The binder covered a surface of an archaeal Rieske (2Fe-2S) protein made of exposed strand edges, hydrophobic side chains and flanking loops, including both ends of the chain. The binder was a 124-residue nanobody.

Target sequence: MTKIFLANYEEIPENGIKKIDFGGRPSIIIKYKGRIFAYIDVCTHLGGPLNLDNDVLRCEWHDSTFDVITGKAKSGPAPKDSKLIRLPVIIEEGKIYYVYEE

Starting nanobody: QVQLQESGGGLVQAGGSLRLSCAASEHSDSLLVVGWFRQAPGKEREFVAAILWINGKTYYADSVKGRFTISRDNAKRTQYLQMSSLKPEDTAVYYCAAGQTFYGPDGSEYYEYWGQGTQVTVSS

Predicted complex (target, then binder):
Amino acid sequence: MTKIFLANYEEIPENGIKKIDFGGRPSIIIKYKGRIFAYIDVCTHLGGPLNLDNDVLRCEWHDSTFDVITGKAKSGPAPKDSKLIRLPVIIEEGKIYYVYEE
Amino acid sequence: QVQLQESGGGLVQAGGSLRLSCAASEHSDSLLVVGWFRQAPGKEREFVAAILWINGKTYYADSVKGRFTISRDNAKRTQYLQMSSLKPEDTAVYYCAAGQTFYGPDGSEYYEYWGQGTQVTVSS
Repeated sequence: MTKIFLANYEEIPENGIKKIDFGGRPSIIIKYKGRIFAYIDVCTHLGGPLNLDNDVLRCEWHDSTFDVITGKAKSGPAPKDSKLIRLPVIIEEGKIYYVYEE
Repeated sequence: QVQLQESGGGLVQAGGSLRLSCAASEHSDSLLVVGWFRQAPGKEREFVAAILWINGKTYYADSVKGRFTISRDNAKRTQYLQMSSLKPEDTAVYYCAAGQTFYGPDGSEYYEYWGQGTQVTVSS
């Protein structure tokens, strides 16, 4: 299992978001009720950036919304069954890592 | 959305064996960790075992190490807890749990999805 450091857990605000660069791809890390979720920051409609709006991720361009936990499209012009690209992450010693198996 | 369904609980004599199963209802490919917790009457829920989906690494509570084995079947989207050398103190409701982010194996707050529980009773 390979680990790539993304951010410190404590630097993500509760019910907040941190924008990061992941291998040249814009990405987001969300802390929602103490839990960490990470996605590529690309709306499934036309690729607009996302922000956390209460309990949904909202695209800044055309107001598509996505479930924070699952990444599934909830409302707006994003395709009905589309889903954000998830970054699988682990938390070790207060650090957030992207993980993958070759 | 993800629903977990346990099966395989029951009554067994001390020294016996039992296999618990947990199936995910849909799209379990977003799950990174799956595990088992148990709760005996009058006690707090405690960690039993977990498996990290991506590489198959396993974690066990000290009280079950060497007796219990967690495993997964990727094709069936099912995880299993093989319990051997069962003792009366293993009597509890066993809960399947799953998480999308791995914080560690043993905190119940680390898991987003929970099954309804299956009773395991070990008679002396």

Residues are numbered sequentially along each chain, not by an antibody scheme, and every replacement was in the binder. At the start, the binder's CDR3 loop lay along the target's Val89 to Ile91 strand and reached target Arg35, Ile36, Ile69 and Arg86, while CDR2 met the target's two ends. All structures and binding outcomes here came from a structure prediction model, not from measurement.

## Design 1: positions 100 and 102

With p.Gln100Met and p.Phe102Met, the design scored far below the start, and no reliable complex was predicted. Binder Gln100 had hydrogen-bonded to target Arg86 and the Ile69 backbone, while binder Phe102 had rested on target Ile90. Methionine offers neither an amide nor a flat ring, so either loss could have mattered.

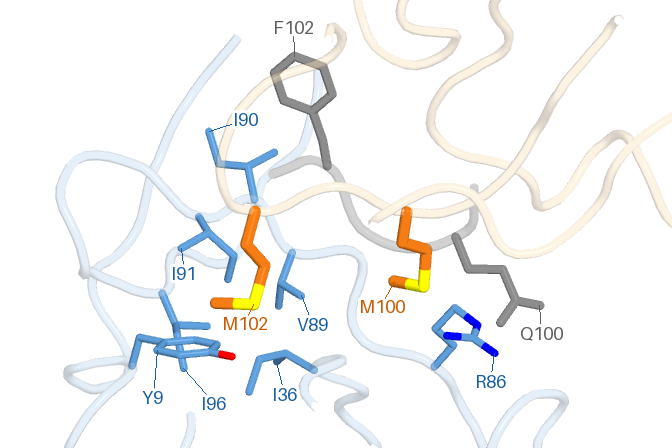
Replacements p.Gln100Met and p.Phe102Met, overlaid on the earlier pose near target Arg86 and Ile90, with old side chains gray, new ones orange and target residues blue. Here and below, any dashes link polar atoms that lie close in one sampled model; some don't hold up in repeat predictions, and the text doesn't count them.

## Design 2: positions 112 and 113

The predicted effect of p.Glu112Arg and p.Tyr113Asp was strongly negative, and the binder's placement became uncertain. Binder Glu112 had lain against target Arg35, so reversing its charge plausibly introduced repulsion. Binder Tyr113 had only grazed target Ile69 and Thr70.

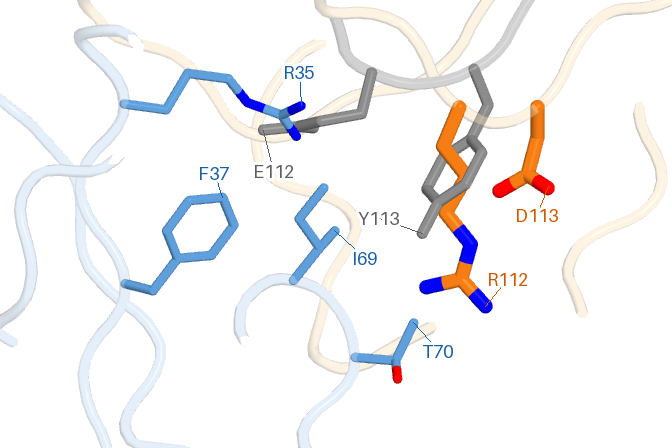
Replacements p.Glu112Arg and p.Tyr113Asp near target Arg35, Ile69 and Thr70.

## Design 3: positions 30 and 52

Combining p.Ser30Gly with p.Leu52Val gave a much poorer predicted binder, without a dependable pose. Binder Ser30, in CDR1, had only brushed target Arg86, and binder Leu52, in CDR2, had made no lasting contact. The contacts did not explain so large a drop.

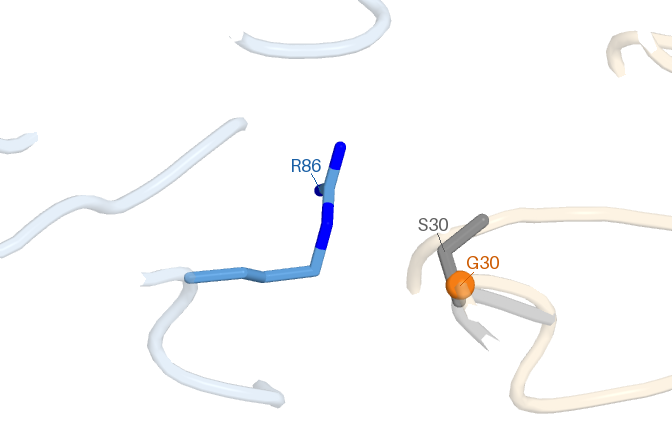
Replacement p.Ser30Gly, overlaid on the earlier pose beside target Arg86.

## Design 4: positions 101 and 112

The design carrying p.Thr101Ile and p.Glu112Met underperformed badly in silico and could not be placed with confidence. Binder Thr101 had hydrogen-bonded to the target's Ile36 backbone and touched target Val89 and Ile91. The bulkier isoleucine may have crowded this spot, or the loss of a negative charge beside target Arg35 may have been responsible.

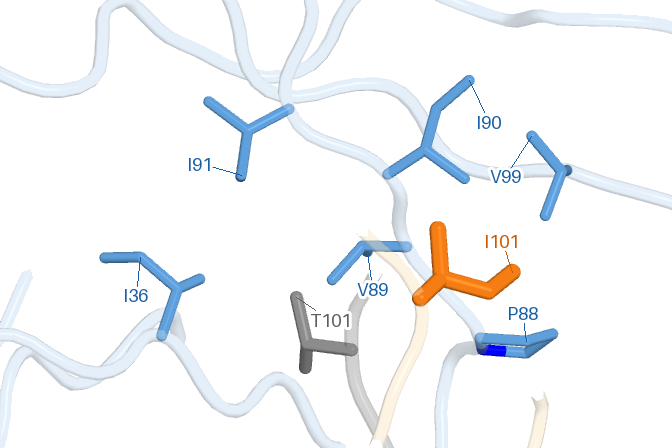
Replacement p.Thr101Ile, overlaid on the earlier pose near target Ile36, Val89 and Ile91.

## Design 5: positions 29 and 102

Replacements p.Asp29Asn and p.Phe102Leu were far inferior by the score, again with no trustworthy pose. Binder Asp29 had been in marginal contact with target Lys83. Leucine could in principle keep binder Phe102's backbone bonds to target Val89 and Ile91, so the missing ring or the missing charge was the likelier cause.

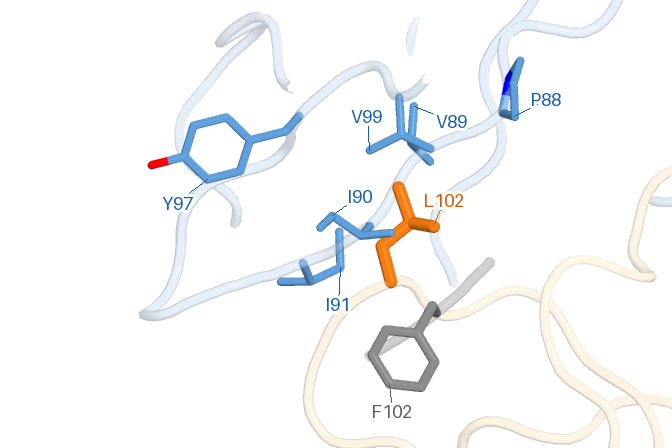
Replacement p.Phe102Leu, overlaid on the earlier pose along target Val89, Ile90 and Ile91.

## Design 6: positions 55, 101, 102 and 112

Together, p.Asn55Asp, p.Thr101Ser, p.Phe102Tyr and p.Glu112Thr scored far below the start and left the complex ill-defined. The original residues had touched target Met1, Val89, Ile90 and Arg35, respectively. Each change looked modest, but the set disturbed several parts of the interface, and none could be singled out.

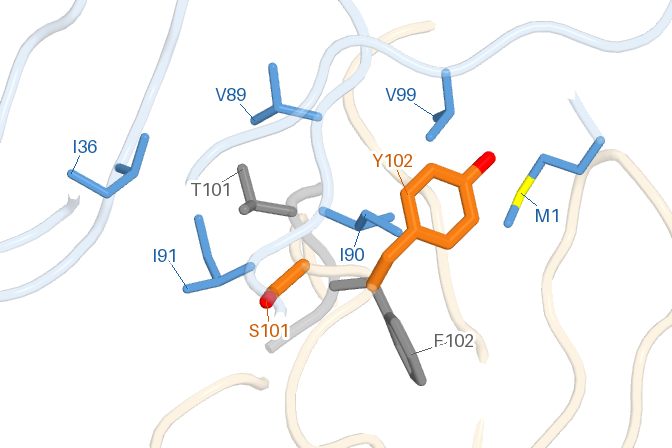
Replacements p.Phe102Tyr and p.Thr101Ser, overlaid on the earlier pose near target Ile36 and Val89 to Ile91.

## Design 7: positions 30 and 100

With p.Ser30Asn and p.Gln100Tyr, the design outperformed the start in silico and became the running best. Binder Asn30 reached further than serine, hydrogen-bonding to the target's Arg86 backbone and touching target Pro88. Binder Tyr100 gave up glutamine's hydrogen bonds but lay against target Arg86 and paired its backbone with target Val89.

Binder Thr101 also gained a hydrogen bond to target Arg86, and binder Glu112 left target Arg35 to form a salt bridge with Arg86. Fuller engagement of this arginine, which can accept both aromatic and acidic partners, probably underlay the gain.

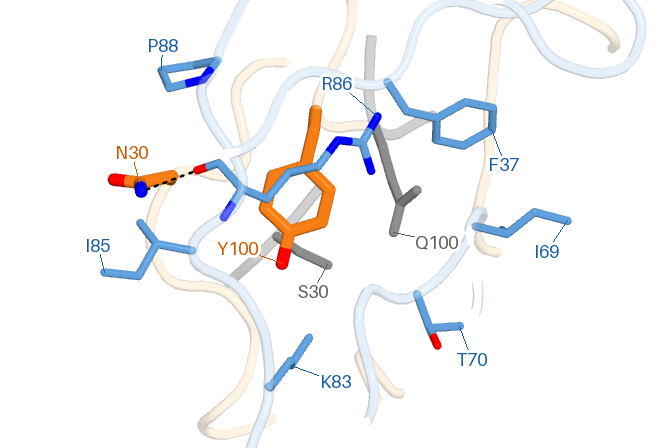
Replacements p.Gln100Tyr and p.Ser30Asn near target Ile69, Arg86 and Pro88.

## Design 8: positions 55 and 112

Adding p.Asn55Phe and p.Glu112Tyr had a large negative predicted effect, and no reliable pose remained. Tyrosine could not reproduce binder Glu112's salt bridge with target Arg86. Phenylalanine may also have been too bulky where binder Asn55 had met target Met1.

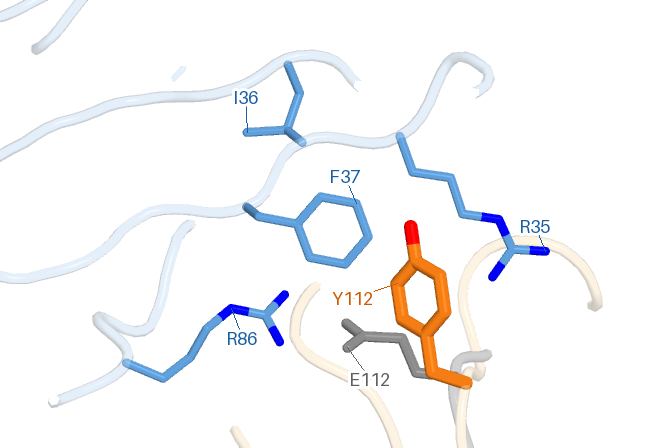
Replacement p.Glu112Tyr, overlaid on the earlier pose near target Arg35 and Arg86.

## Design 9: positions 54 and 112

The pair p.Ile54Gly and p.Glu112Asp scored below the running best. Binder Ile54 had covered target Met1, Val99, Tyr100 and Glu101, whereas glycine made only a backbone bond to target Glu102. The shorter binder Asp112 paired with target Arg35 instead of Arg86.

The pose shifted. Binder Asp29 gained a salt bridge with target Lys83, but binder Asn30 and Tyr100 lost their hydrogen bonds to the target backbone. The new contacts apparently did not make up for the old ones.

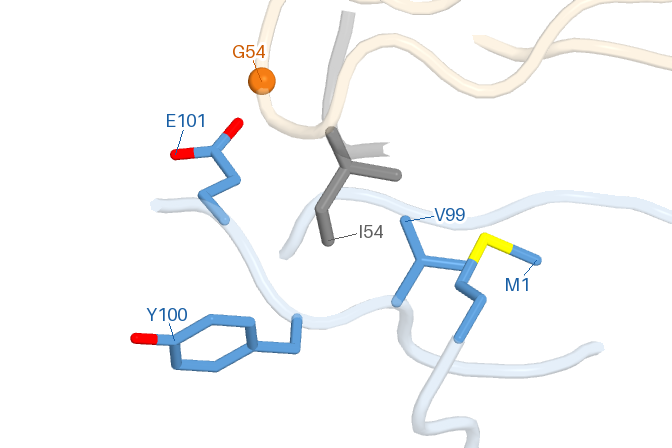
Replacement p.Ile54Gly near target Met1, Val99, Tyr100 and Glu101.

## Design 10: positions 30 and 99

Introducing p.Asn30Asp and p.Gly99Asp produced a better predicted binder, and both were carried forward. Binder Asp30 traded asparagine's contacts for salt bridges with target Lys83 and Arg86. At binder position 99, where glycine had made no steady contact, aspartate formed a salt bridge with target Arg35, as binder Glu112 now did too.

Matching carboxylates to these basic residues seemed to outweigh the losses, which included binder Thr101's hydrogen bond to target Arg86 and binder Tyr100's backbone bond to target Val89. Neither aspartate was tested alone.

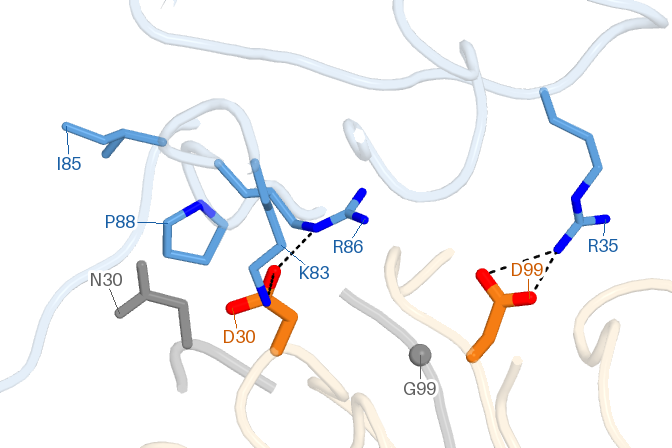
Replacements p.Asn30Asp and p.Gly99Asp near target Arg35, Lys83 and Arg86.

## Design 11: positions 53, 57, 101 and 109

The set p.Trp53Arg, p.Lys57Tyr, p.Thr101Val and p.Glu109Ser was superior by the score and became the running best. Binder Tyr57 met target Met1, which lysine had not steadily reached. Binder Val101 kept contact with target Val89 but lacked threonine's hydrogen bond to the target's Ile36 backbone. Binder Ser109 lost the bond to target Arg35, and binder position 53 had no steady contact before or after.

Binder Ile54 gained contacts with target Pro88 and Glu101 and a backbone bond to target Glu102, while binder Phe102 lost its bond to target Val89. Improved CDR2 packing may have helped, but the credit could not be divided. Threonine's hydroxyl was evidently dispensable in this setting.

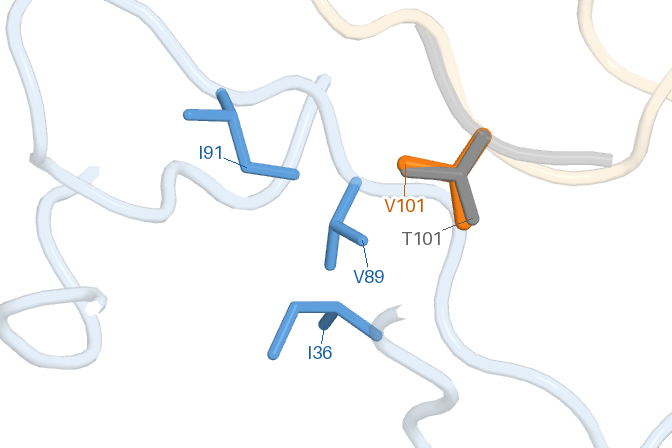
Replacement p.Thr101Val near target Ile36, Val89 and Ile91.

## Design 12: positions 32 and 112

With p.Leu32Ile and p.Glu112His, the design underperformed the running best in silico. Binder Ile32 made firmer contact with target Pro88 than leucine had. Binder His112 still touched target Ile69 but lost the salt bridge with target Arg35, which probably cost more than the added packing returned.

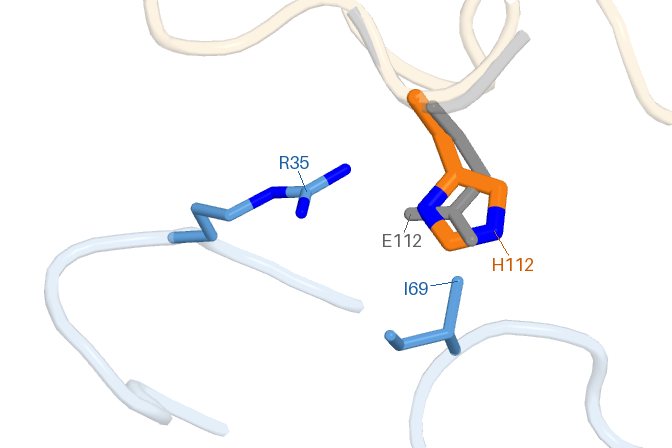
Replacement p.Glu112His near target Arg35 and Ile69.

## Design 13: positions 32, 57, 100 and 103

The predicted effect of p.Leu32Phe, p.Tyr57Ala, p.Tyr100Arg and p.Tyr103Leu was heavily negative, with no credible pose. Three binder tyrosines went at once: Tyr57 from target Met1, Tyr100 from target Ile69 and Arg86, and Tyr103 from target Ile91 and the Ile36 backbone. The new arginine may also have been repelled by target Arg86.

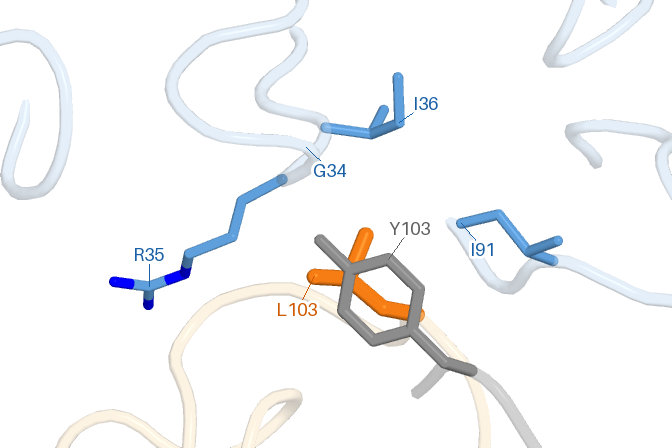
Replacement p.Tyr103Leu, overlaid on the earlier pose near target Arg35, Ile36 and Ile91.

## Design 14: positions 32 and 59

Replacements p.Leu32Phe and p.Tyr59Phe gave a poorer predicted binder than the running best. Binder Phe32 pressed against target Arg86 and Pro88, where leucine had only skimmed the surface. Binder Phe59 kept a faint contact with target Met1 but lost tyrosine's slight ones with target Ile90 and Glu92. These changes did not clearly explain the decline.

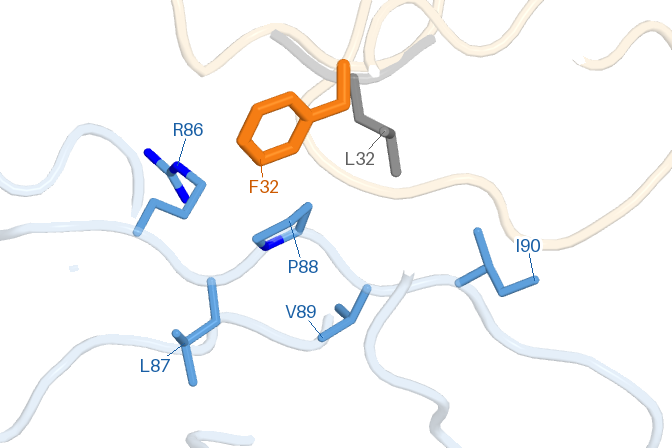
Replacement p.Leu32Phe near target Arg86 and Pro88.

## Design 15: positions 30, 32, 53 and 57

A design with p.Asp30Ser, p.Leu32Phe, p.Arg53Trp and p.Tyr57Arg scored far below the running best, and its docking was uncertain. Serine could not keep binder Asp30's salt bridges with target Lys83 and Arg86, and arginine displaced the ring beside target Met1. Binder Phe32 had allowed a pose in design 14, so it was unlikely to be the sole cause.

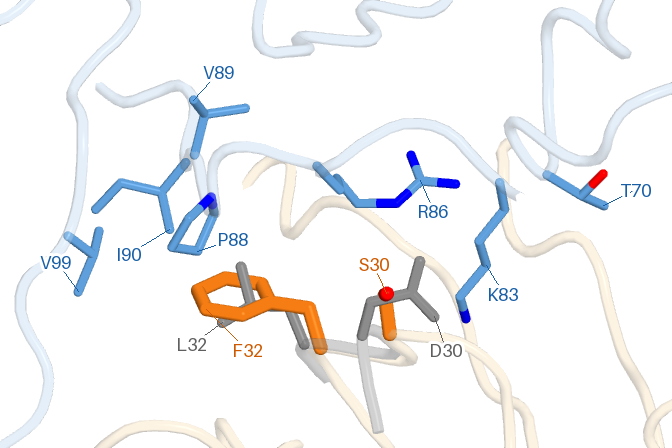
Replacements p.Asp30Ser and p.Leu32Phe near target Lys83, Arg86 and Pro88.

## Design 16: positions 55, 59, 100 and 113

The combination of p.Asn55Ser, p.Tyr59Lys, p.Tyr100Phe and p.Tyr113Ile was far inferior by the score. Binder Phe100 still lay against target Ile69 and Arg86 and added Thr70, while binder Lys59 and Ile113 made no steady contact. Binder Ser55 touched target Met1 rather than Glu102.

Binder Ile54 lost its backbone bond to target Glu102, binder Tyr57 left target Met1, and binder Tyr110 left target Arg35. These scattered losses may have outweighed a new salt bridge between binder Glu26 and target Lys72.

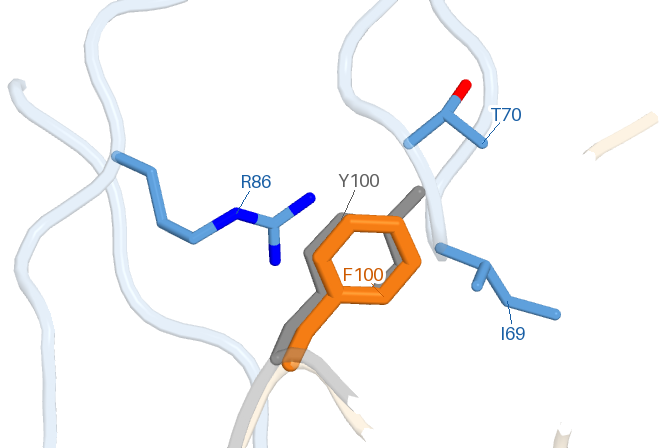
Replacement p.Tyr100Phe near target Ile69, Thr70 and Arg86.

## Design 17: positions 55 and 110

With p.Asn55Ala and p.Tyr110His, the predicted effect was negative. Binder His110 touched target Arg35, as tyrosine had. Binder Ala55 exchanged asparagine's contact with target Glu102 for contacts with target Met1 and Glu101, and binder Ile54 again lost its backbone bond to target Glu102. A looser hold on the target's C-terminus was one possible cause.

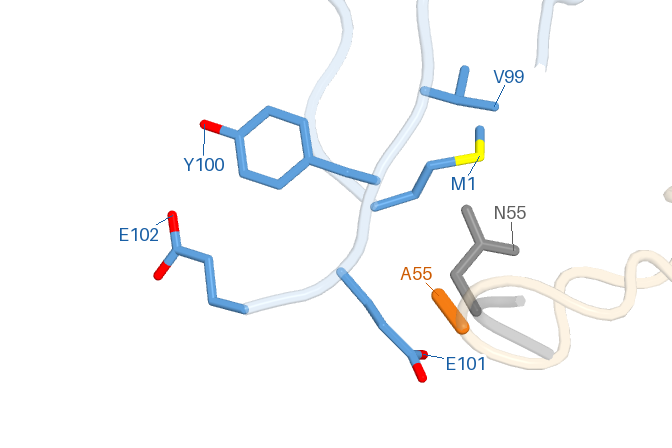
Replacement p.Asn55Ala near target Met1, Glu101 and Glu102.

## What the predictions favored

Design 11 was the overall best, scoring far above the start with a confidently predicted interface. It carried p.Ser30Asp, p.Trp53Arg, p.Lys57Tyr, p.Gly99Asp, p.Gln100Tyr, p.Thr101Val and p.Glu109Ser.

Final nanobody: QVQLQESGGGLVQAGGSLRLSCAASEHSDDLLVVGWFRQAPGKEREFVAAILRINGYTYYADSVKGRFTISRDNAKRTQYLQMSSLKPEDTAVYYCAADYVFYGPDGSSYYEYWGQGTQVTVSS

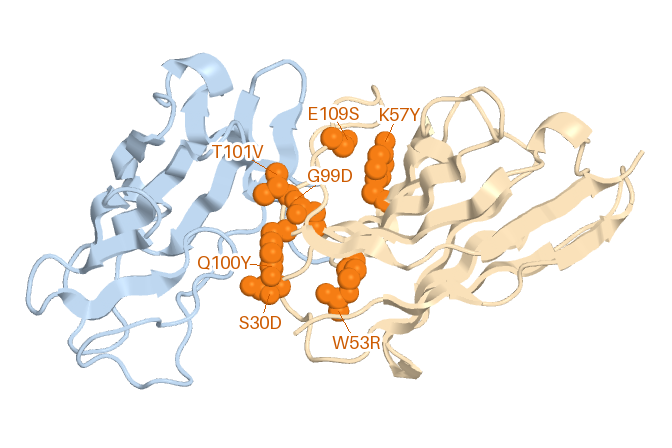
The whole final complex, with the target pale blue, the binder pale orange and side chains that differ from the start as orange spheres.

The predictions favored acidic side chains facing the target's basic residues: binder Asp30 for target Lys83 and Arg86, and binder Asp99 and Glu112 for target Arg35. Between these charges, they favored aromatic and compact hydrophobic residues in CDR3. Binder Tyr100 covered target Ile69 and Arg86, binder Val101 met target Val89, and binder Phe102 and Tyr103 lay on target Ile90 and Ile91 while hydrogen-bonding to the target backbone. In CDR2, the favored arrangement placed binder Ile54 and Asn55 against the target's C-terminal stretch and binder Tyr57 against target Met1.

Every design that replaced binder Glu112, Phe102 or Asn55, or enlarged or reshaped binder Leu32, scored lower. Those replacements always came with others, so the individual warnings remained tentative. Overall, the predictions argued against removing the binder's acidic partners, putting positive charge beside the target's arginines, or stripping away the hydrophobic side chains that covered its strands and chain ends.